User: What chemical problem does this site on general stress protein 26, from an unclassified Gillisia, pose for a binder?

Model: It combines an exposed strand, whose backbone offers hydrogen bonds, with aromatic side chains and scattered charges. A partner has to satisfy the polar groups while covering the greasy ones. The structures and the direction of every binding change here are computed, and no measurement confirms them.

User: The target is: MEETAYLENAWVELEKGISEHGHPFRFCTLATLINRNEIKQRTLVLRRITEDRTLIFYTDFRSDKVTQVFNNAGGSLLFYHQDKSLQLSLQGKVSIHTKDALYKENLERIDKKAASDYNTVLPPGTTLKKPIYIERDSRINFCILEFRITSIDYLQLHKDSDHTRLIFNRTINTWQGDFVVP

The starting design, a 93-residue minibinder, is: SSRYKFKETVKLDDGSRVEAKFNENDDLEVEIFDKDGEIDYFQVVDPRKQDDVLVDVITAGYFIELVKKNGKPDKIRLKIYDINGKLVYDSDD

In silico complex, binder last:
Amino acid sequence: MEETAYLENAWVELEKGISEHGHPFRFCTLATLINRNEIKQRTLVLRRITEDRTLIFYTDFRSDKVTQVFNNAGGSLLFYHQDKSLQLSLQGKVSIHTKDALYKENLERIDKKAASDYNTVLPPGTTLKKPIYIERDSRINFCILEFRITSIDYLQLHKDSDHTRLIFNRTINTWQGDFVVP
Amino acid sequence: SSRYKFKETVKLDDGSRVEAKFNENDDLEVEIFDKDGEIDYFQVVDPRKQDDVLVDVITAGYFIELVKKNGKPDKIRLKIYDINGKLVYDSDD
């Protein structure tokens, strides 16, 4: 019961990152593996939370994070709300969608001008050449990055009291949450 | 159980596994497991409410595509490509 209230607050704050102007959860950092020993990070804009509680981002199919997902689906997201001193650190799996139902639903929501920004200029890198040629229009650059959460590390700092930290682990049908030492 | 009959279970060379089947709601359910049995990907798609390309996703070292054949919601083709773009599974074969 008490753990469930913190998990619900995490969802509430993530939704505010999409709907509320100026909310700091609009931006987050995605970390992905280049290889077994190297990690890359970049800032992403949170676009949607699906009915299945996955997180949706827009990305360029030619980017290095698409290649990294192709090699290793593991990823981590970091969200920080400075005014609330709330940090959400997520572990999960990344997938890249093109041409399917999820892609089309999200493409319909994007401004034409924003979508066209993905259609240019830098050479298609050697990395994208191989996957694109299998059955696809070589000019498709816009794609949907979906993050499927496996765990949430919820940390909230308090000025005048003990800090709050919980770890939520996703099972097939539910979440298991435990308070932990901050 | 589903009235739709499509069911595919594919074990891939790296030990990962793709399962695609209709569930009790007649929705297409797709699961991808890594070599250790952890779920890397899960999606449920209503084939009656979508265009022919139901799933077209890159994850776990593979490119996975599920497509309706001739617009029919119960006739699915599963194709799987490896990281080099080589077709390694086709449910129509």

How does it sit?

Model: The binder's strand from D56 to T59 pairs with the target's strand from V94 to T98. At the edges, binder D40 and D51 form salt bridges with target K93 and K104. Each candidate is compared with the template, the best design so far.

User: What about G to F at position 61 with F to E at position 63?

Model: G61 makes a backbone hydrogen bond with target F70, and F63 rests against target R136. The candidate ranks worse and is dropped. No reliable binding arrangement emerges. A ring may crowd the loop where glycine fits, though either mutation could be responsible.

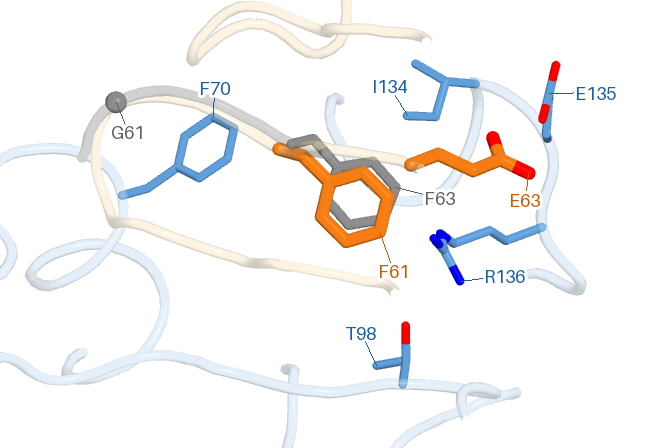
G to F at position 61 and F to E at position 63, overlaid on the earlier pose near target F70 and R136, with old side chains gray, new ones orange and target residues blue. Dashes in these pictures mark polar contacts in a single prediction; the text follows the consensus of the predictions, so the two can differ.

User: And D to E at position 40 with Y to A at position 81?

Model: D40 lies against target K93 and forms a salt bridge with it, while Y81 has no consistent target contact. The ranking is about the same, so the template stays. E40 keeps the bridge and A81 remains uninvolved, which probably explains the tie.

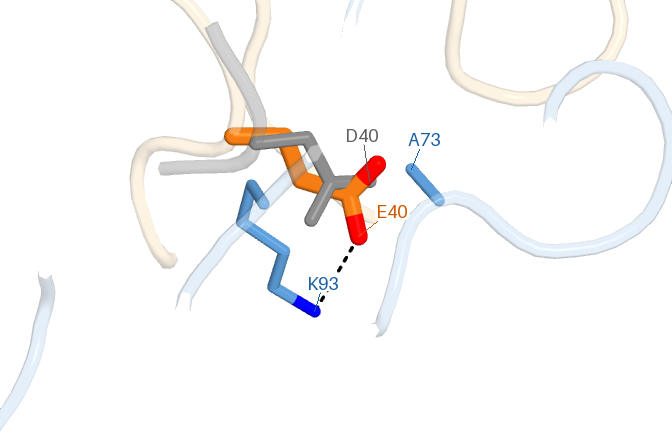
D to E at position 40, beside target A73 and K93.

User: What happens with I to V at position 39 and A to G at position 60?

Model: I39 grazes target I172, and A60 brushes target V69, F70 and A73. This candidate outperforms the template in silico and replaces it. V39 makes a backbone hydrogen bond to target R148, and G60 lightly touches target F70, N71 and A73. Binder D40 gains contact with target A73 but loses its packing against K93, and binder Q50 leaves target A101. Smaller residues may let the loops settle, but the credit cannot be divided.

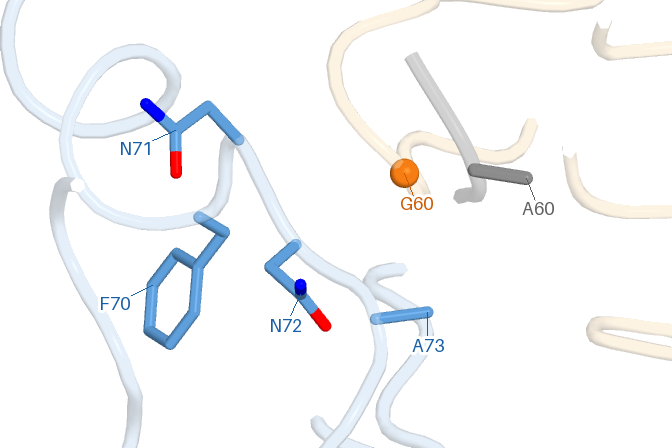
A to G at position 60, beside target F70, N71, N72 and A73.

User: How about L to I at position 54?

Model: L54 only skims target D100. The candidate ties with the template, which stays. I54 skims the same residue, so moving the branch point seems to matter little.

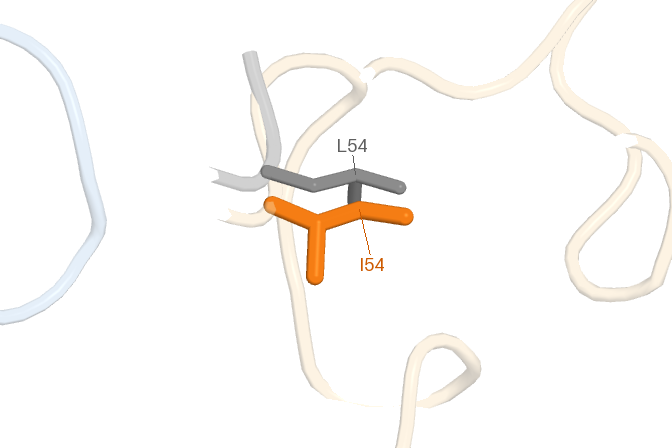
L to I at position 54, with no target residue close enough to draw.

User: And I to V at position 58 with T to Y at position 59?

Model: I58 lies against target I96 and pairs with its backbone. T59 hydrogen-bonds to the backbone of target V94 and touches S95. The pair ranks far worse and is discarded. The prediction settles on no dependable pose. Valine offers less hydrophobic surface, and tyrosine may be too long to replace threonine's bond, so either could contribute.

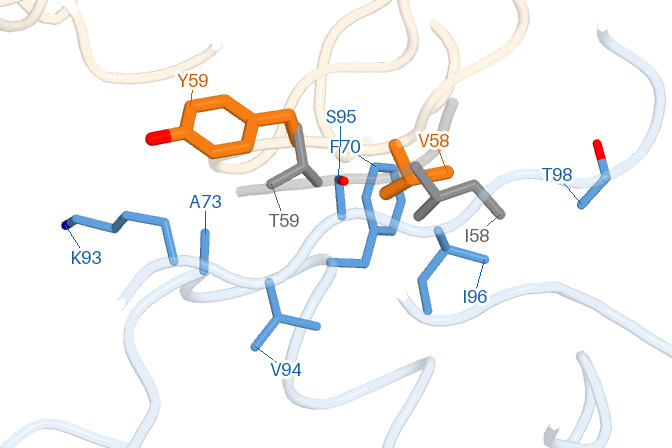
I to V at position 58 and T to Y at position 59, near target F70, V94, S95 and I96.

User: What does F to H at position 63 do?

Model: In the current template, F63 has no lasting contact with the target. Histidine ranks better and is carried forward. H63 has no lasting contact either, although binder V53 now rests against target D100. The contacts do not really explain the gain.

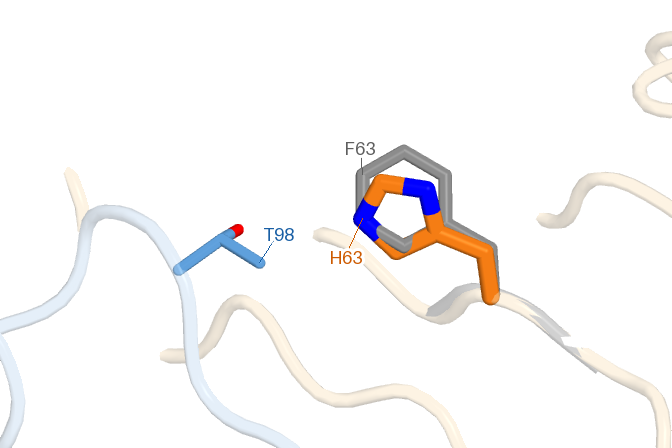
F to H at position 63, near target T98.

User: What about L to F at position 54 with T to F at position 59?

Model: L54 grazes target D100, while T59 bonds to the backbone of target V94 and touches S95. The candidate underperforms in silico, leaving the template unchanged. F54 brushes target D100 and A101. F59 covers target A73, K93 and S95, but the bond to V94 is gone. Binder D40, Y41 and V53 lose their contacts with target A73, H97 and D100, respectively. The missing hydroxyl is a plausible cause, though it is not isolated.

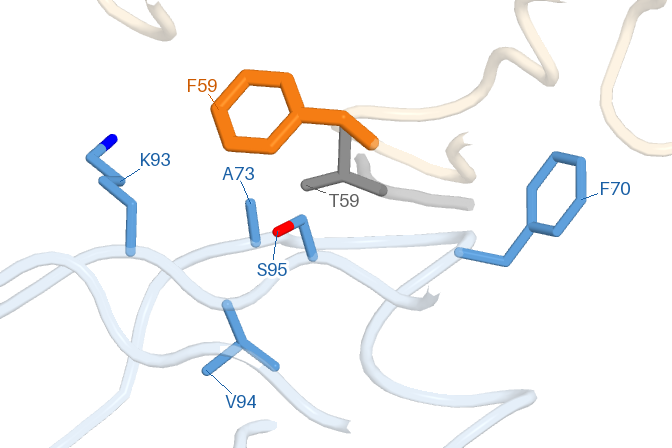
T to F at position 59, near target A73, K93, V94 and S95.

User: And Y to H at position 41?

Model: Y41, on the neighboring binder strand, lies over target S95 and H97. The candidate ranks better and becomes the template. H41 still touches S95 and now hydrogen-bonds to it. Binder D34 also gains a salt bridge with target K93, and binder V39 settles against target R148. The smaller ring probably places a polar nitrogen within reach of the serine.

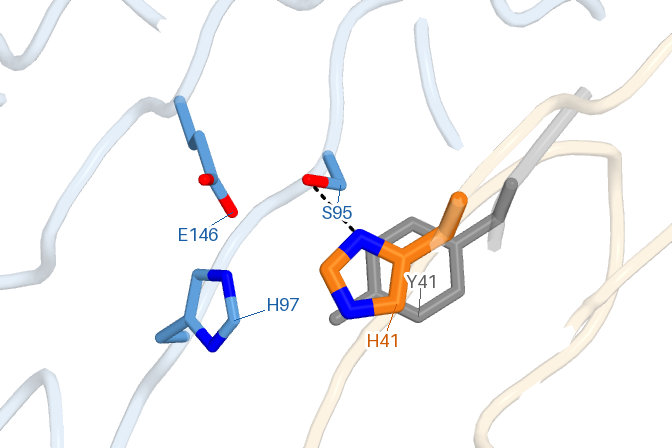
Y to H at position 41, near target S95, H97 and E146.

User: How about Q to S at position 50 with D to I at position 56?

Model: Q50 touches target A101. D56 hydrogen-bonds to target T98, lies against K99 and D100, and bonds to D100 through backbone. The result ranks far worse, and neither mutation is kept. No trustworthy complex is predicted. Isoleucine probably suits this polar patch poorly, but shortening Q50 may also contribute.

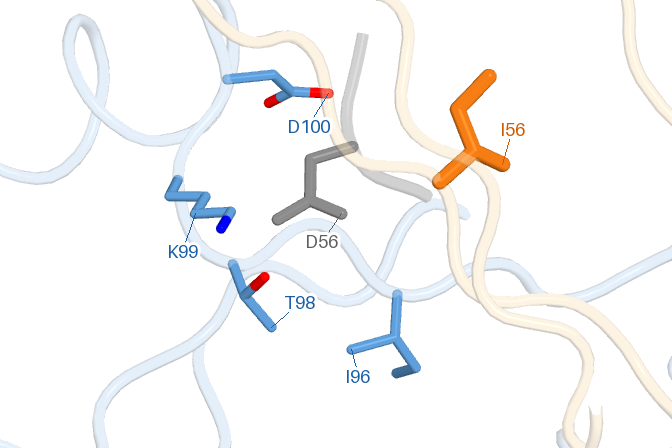
D to I at position 56, overlaid on the earlier pose near target T98, K99 and D100.

User: What about L to M at position 54 with V to K at position 57?

Model: L54 brushes target D100 and A101, and V57 sits against target H97. This pair underperforms by a wide margin in silico and is set aside. Its placement on the target is uncertain. Lysine may be the larger problem, since it replaces a strand-favoring residue with a long, charged one, but methionine is not cleared.

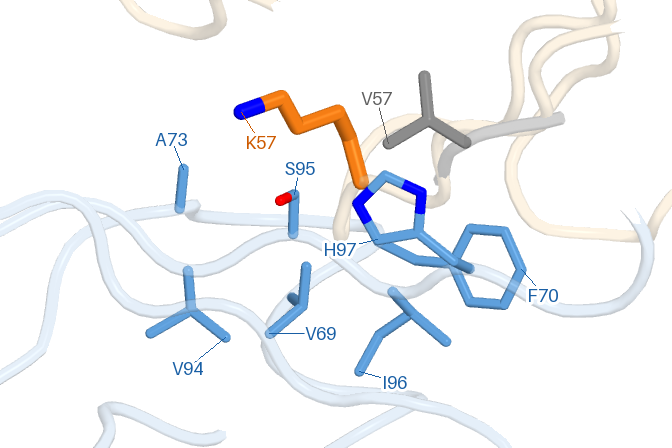
V to K at position 57, overlaid on the earlier pose near target S95, I96 and H97.

User: And I to N at position 58 with T to S at position 59?

Model: I58 touches target F70 and pairs with the backbone of I96, while T59 engages target V94 and S95. The candidate ranks far worse, so the template holds. The strand shifts: N58 pairs with target A101, S59 touches target D100, and binder G60 loses its backbone bond with target V69. Removing hydrophobic bulk from these positions may leave too little to hold the strand in register.

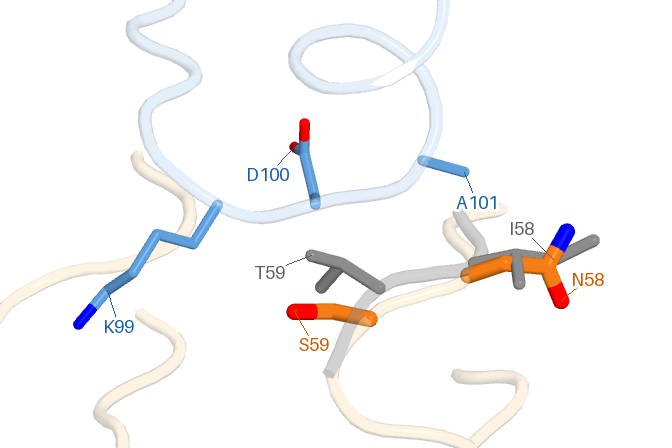
I to N at position 58 and T to S at position 59, with the old binder overlaid on the new pose near target K99, D100 and A101.

User: What about D to E at position 40 alone?

Model: D40 touches target A73 and forms a salt bridge with K93. The ranking is essentially unchanged, and aspartate stays. E40 touches both residues without the bridge, and binder H41 loses its packing against target S95. This particular bridge therefore seems dispensable.

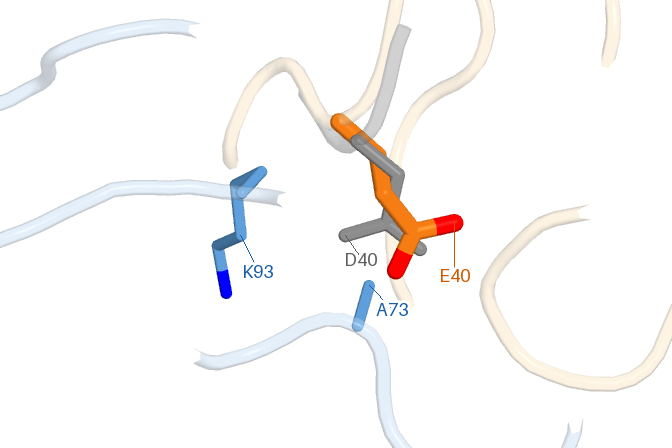
D to E at position 40, near target A73 and K93.

User: And Q to H at position 43?

Model: Q43 makes only glancing contact with target H97, D100 and L102. Histidine ranks far worse and is not kept. H43 instead grazes target D52, and its neighbors change partners. Binder D40 leaves target A73 and K93 for a salt bridge with R148, which also loses binder V39 and gains a backbone bond from binder H41. Binder F42 meets target S95. The rigid ring may fit poorly where glutamine can bend, displacing this strand.

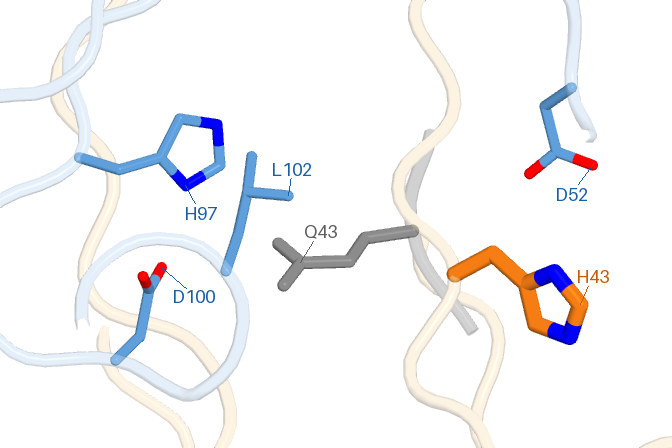
Q to H at position 43, with target D52, H97, D100 and L102.

User: How about D to E at position 56?

Model: D56 hydrogen-bonds to target T98 and lies along K99 and D100, with a backbone bond to the latter. The candidate ranks about level with the template, which stays. E56 loses the T98 bond but keeps the rest, and binder V57 gains contact with target S95. The preserved charge and contacts probably suffice.

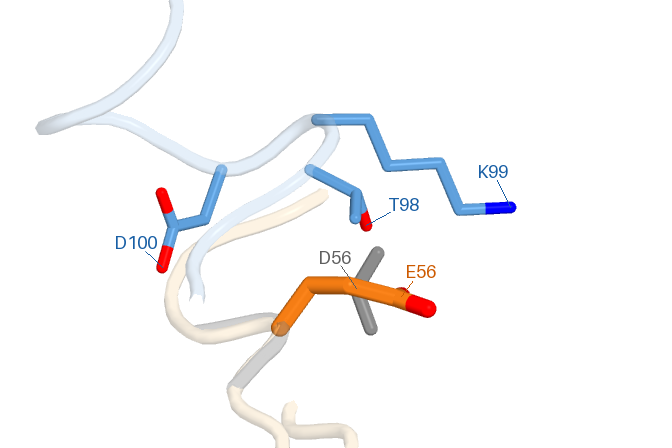
D to E at position 56, near target T98, K99 and D100.

User: What happens with V to I at position 55 and I to W at position 58?

Model: V55 skims target D100, while I58 touches target F70 and pairs with the backbone of I96. The candidate outperforms the template in silico and takes its place. I55 still only skims D100. W58 keeps the pairing, spreads across target F61, F70 and I96, and hydrogen-bonds to T98. Binder D56 gains backbone pairing and packing with target T98, and binder G60 switches its backbone bond from target V69 to F70. The indole, a broad hydrophobic ring with a hydrogen-bond donor, is the likelier cause, though the mutations are not separated.

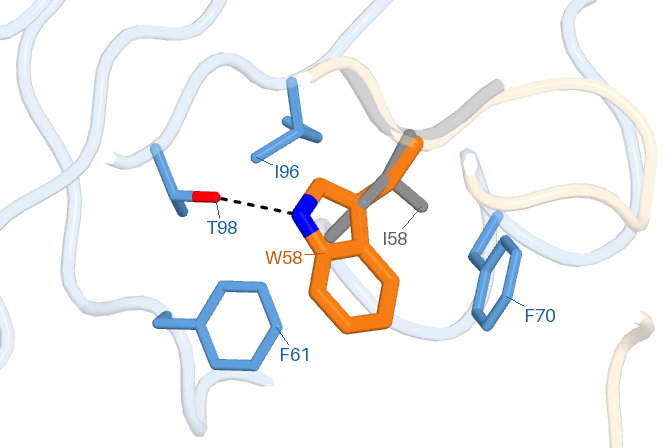
I to W at position 58, near target F61, F70, I96 and T98.

User: Which design is best overall?

Model: That last candidate, which ranks far better than the start and has a confidently predicted interface. It carries the mutations to V39, H41, I55, W58, G60 and H63.

Its sequence is: SSRYKFKETVKLDDGSRVEAKFNENDDLEVEIFDKDGEVDHFQVVDPRKQDDVLIDVWTGGYHIELVKKNGKPDKIRLKIYDINGKLVYDSDD

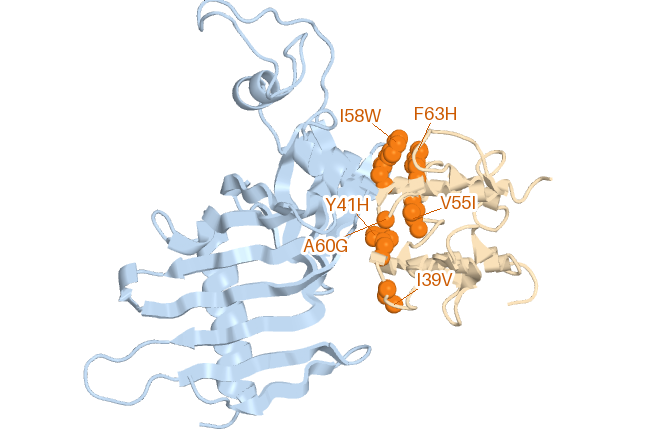
The whole final complex, with the target pale blue, the binder pale orange and side chains that differ from the start as orange spheres.

User: So what does this target want from a binder?

Model: The predictions favor a binder strand at positions 56 to 59, paired with target V94 to T98. They favor aspartate or glutamate at 56, valine at 57, a large hydrophobic ring at 58 over target F61, F70 and I96, and threonine at 59. Glycines at 60 and 61 bring the backbone to target F70, and histidine at 41 suits target S95. Binder position 40 accepts either acid, and 54 accepts leucine or isoleucine. Histidine at 63 is favored for unclear reasons.

The predictions argue against histidine at binder position 43. They also disfavor designs with isoleucine at 56, lysine at 57, a smaller residue at 58, or an aromatic ring at 59 or 61, although each of those appears only alongside another mutation.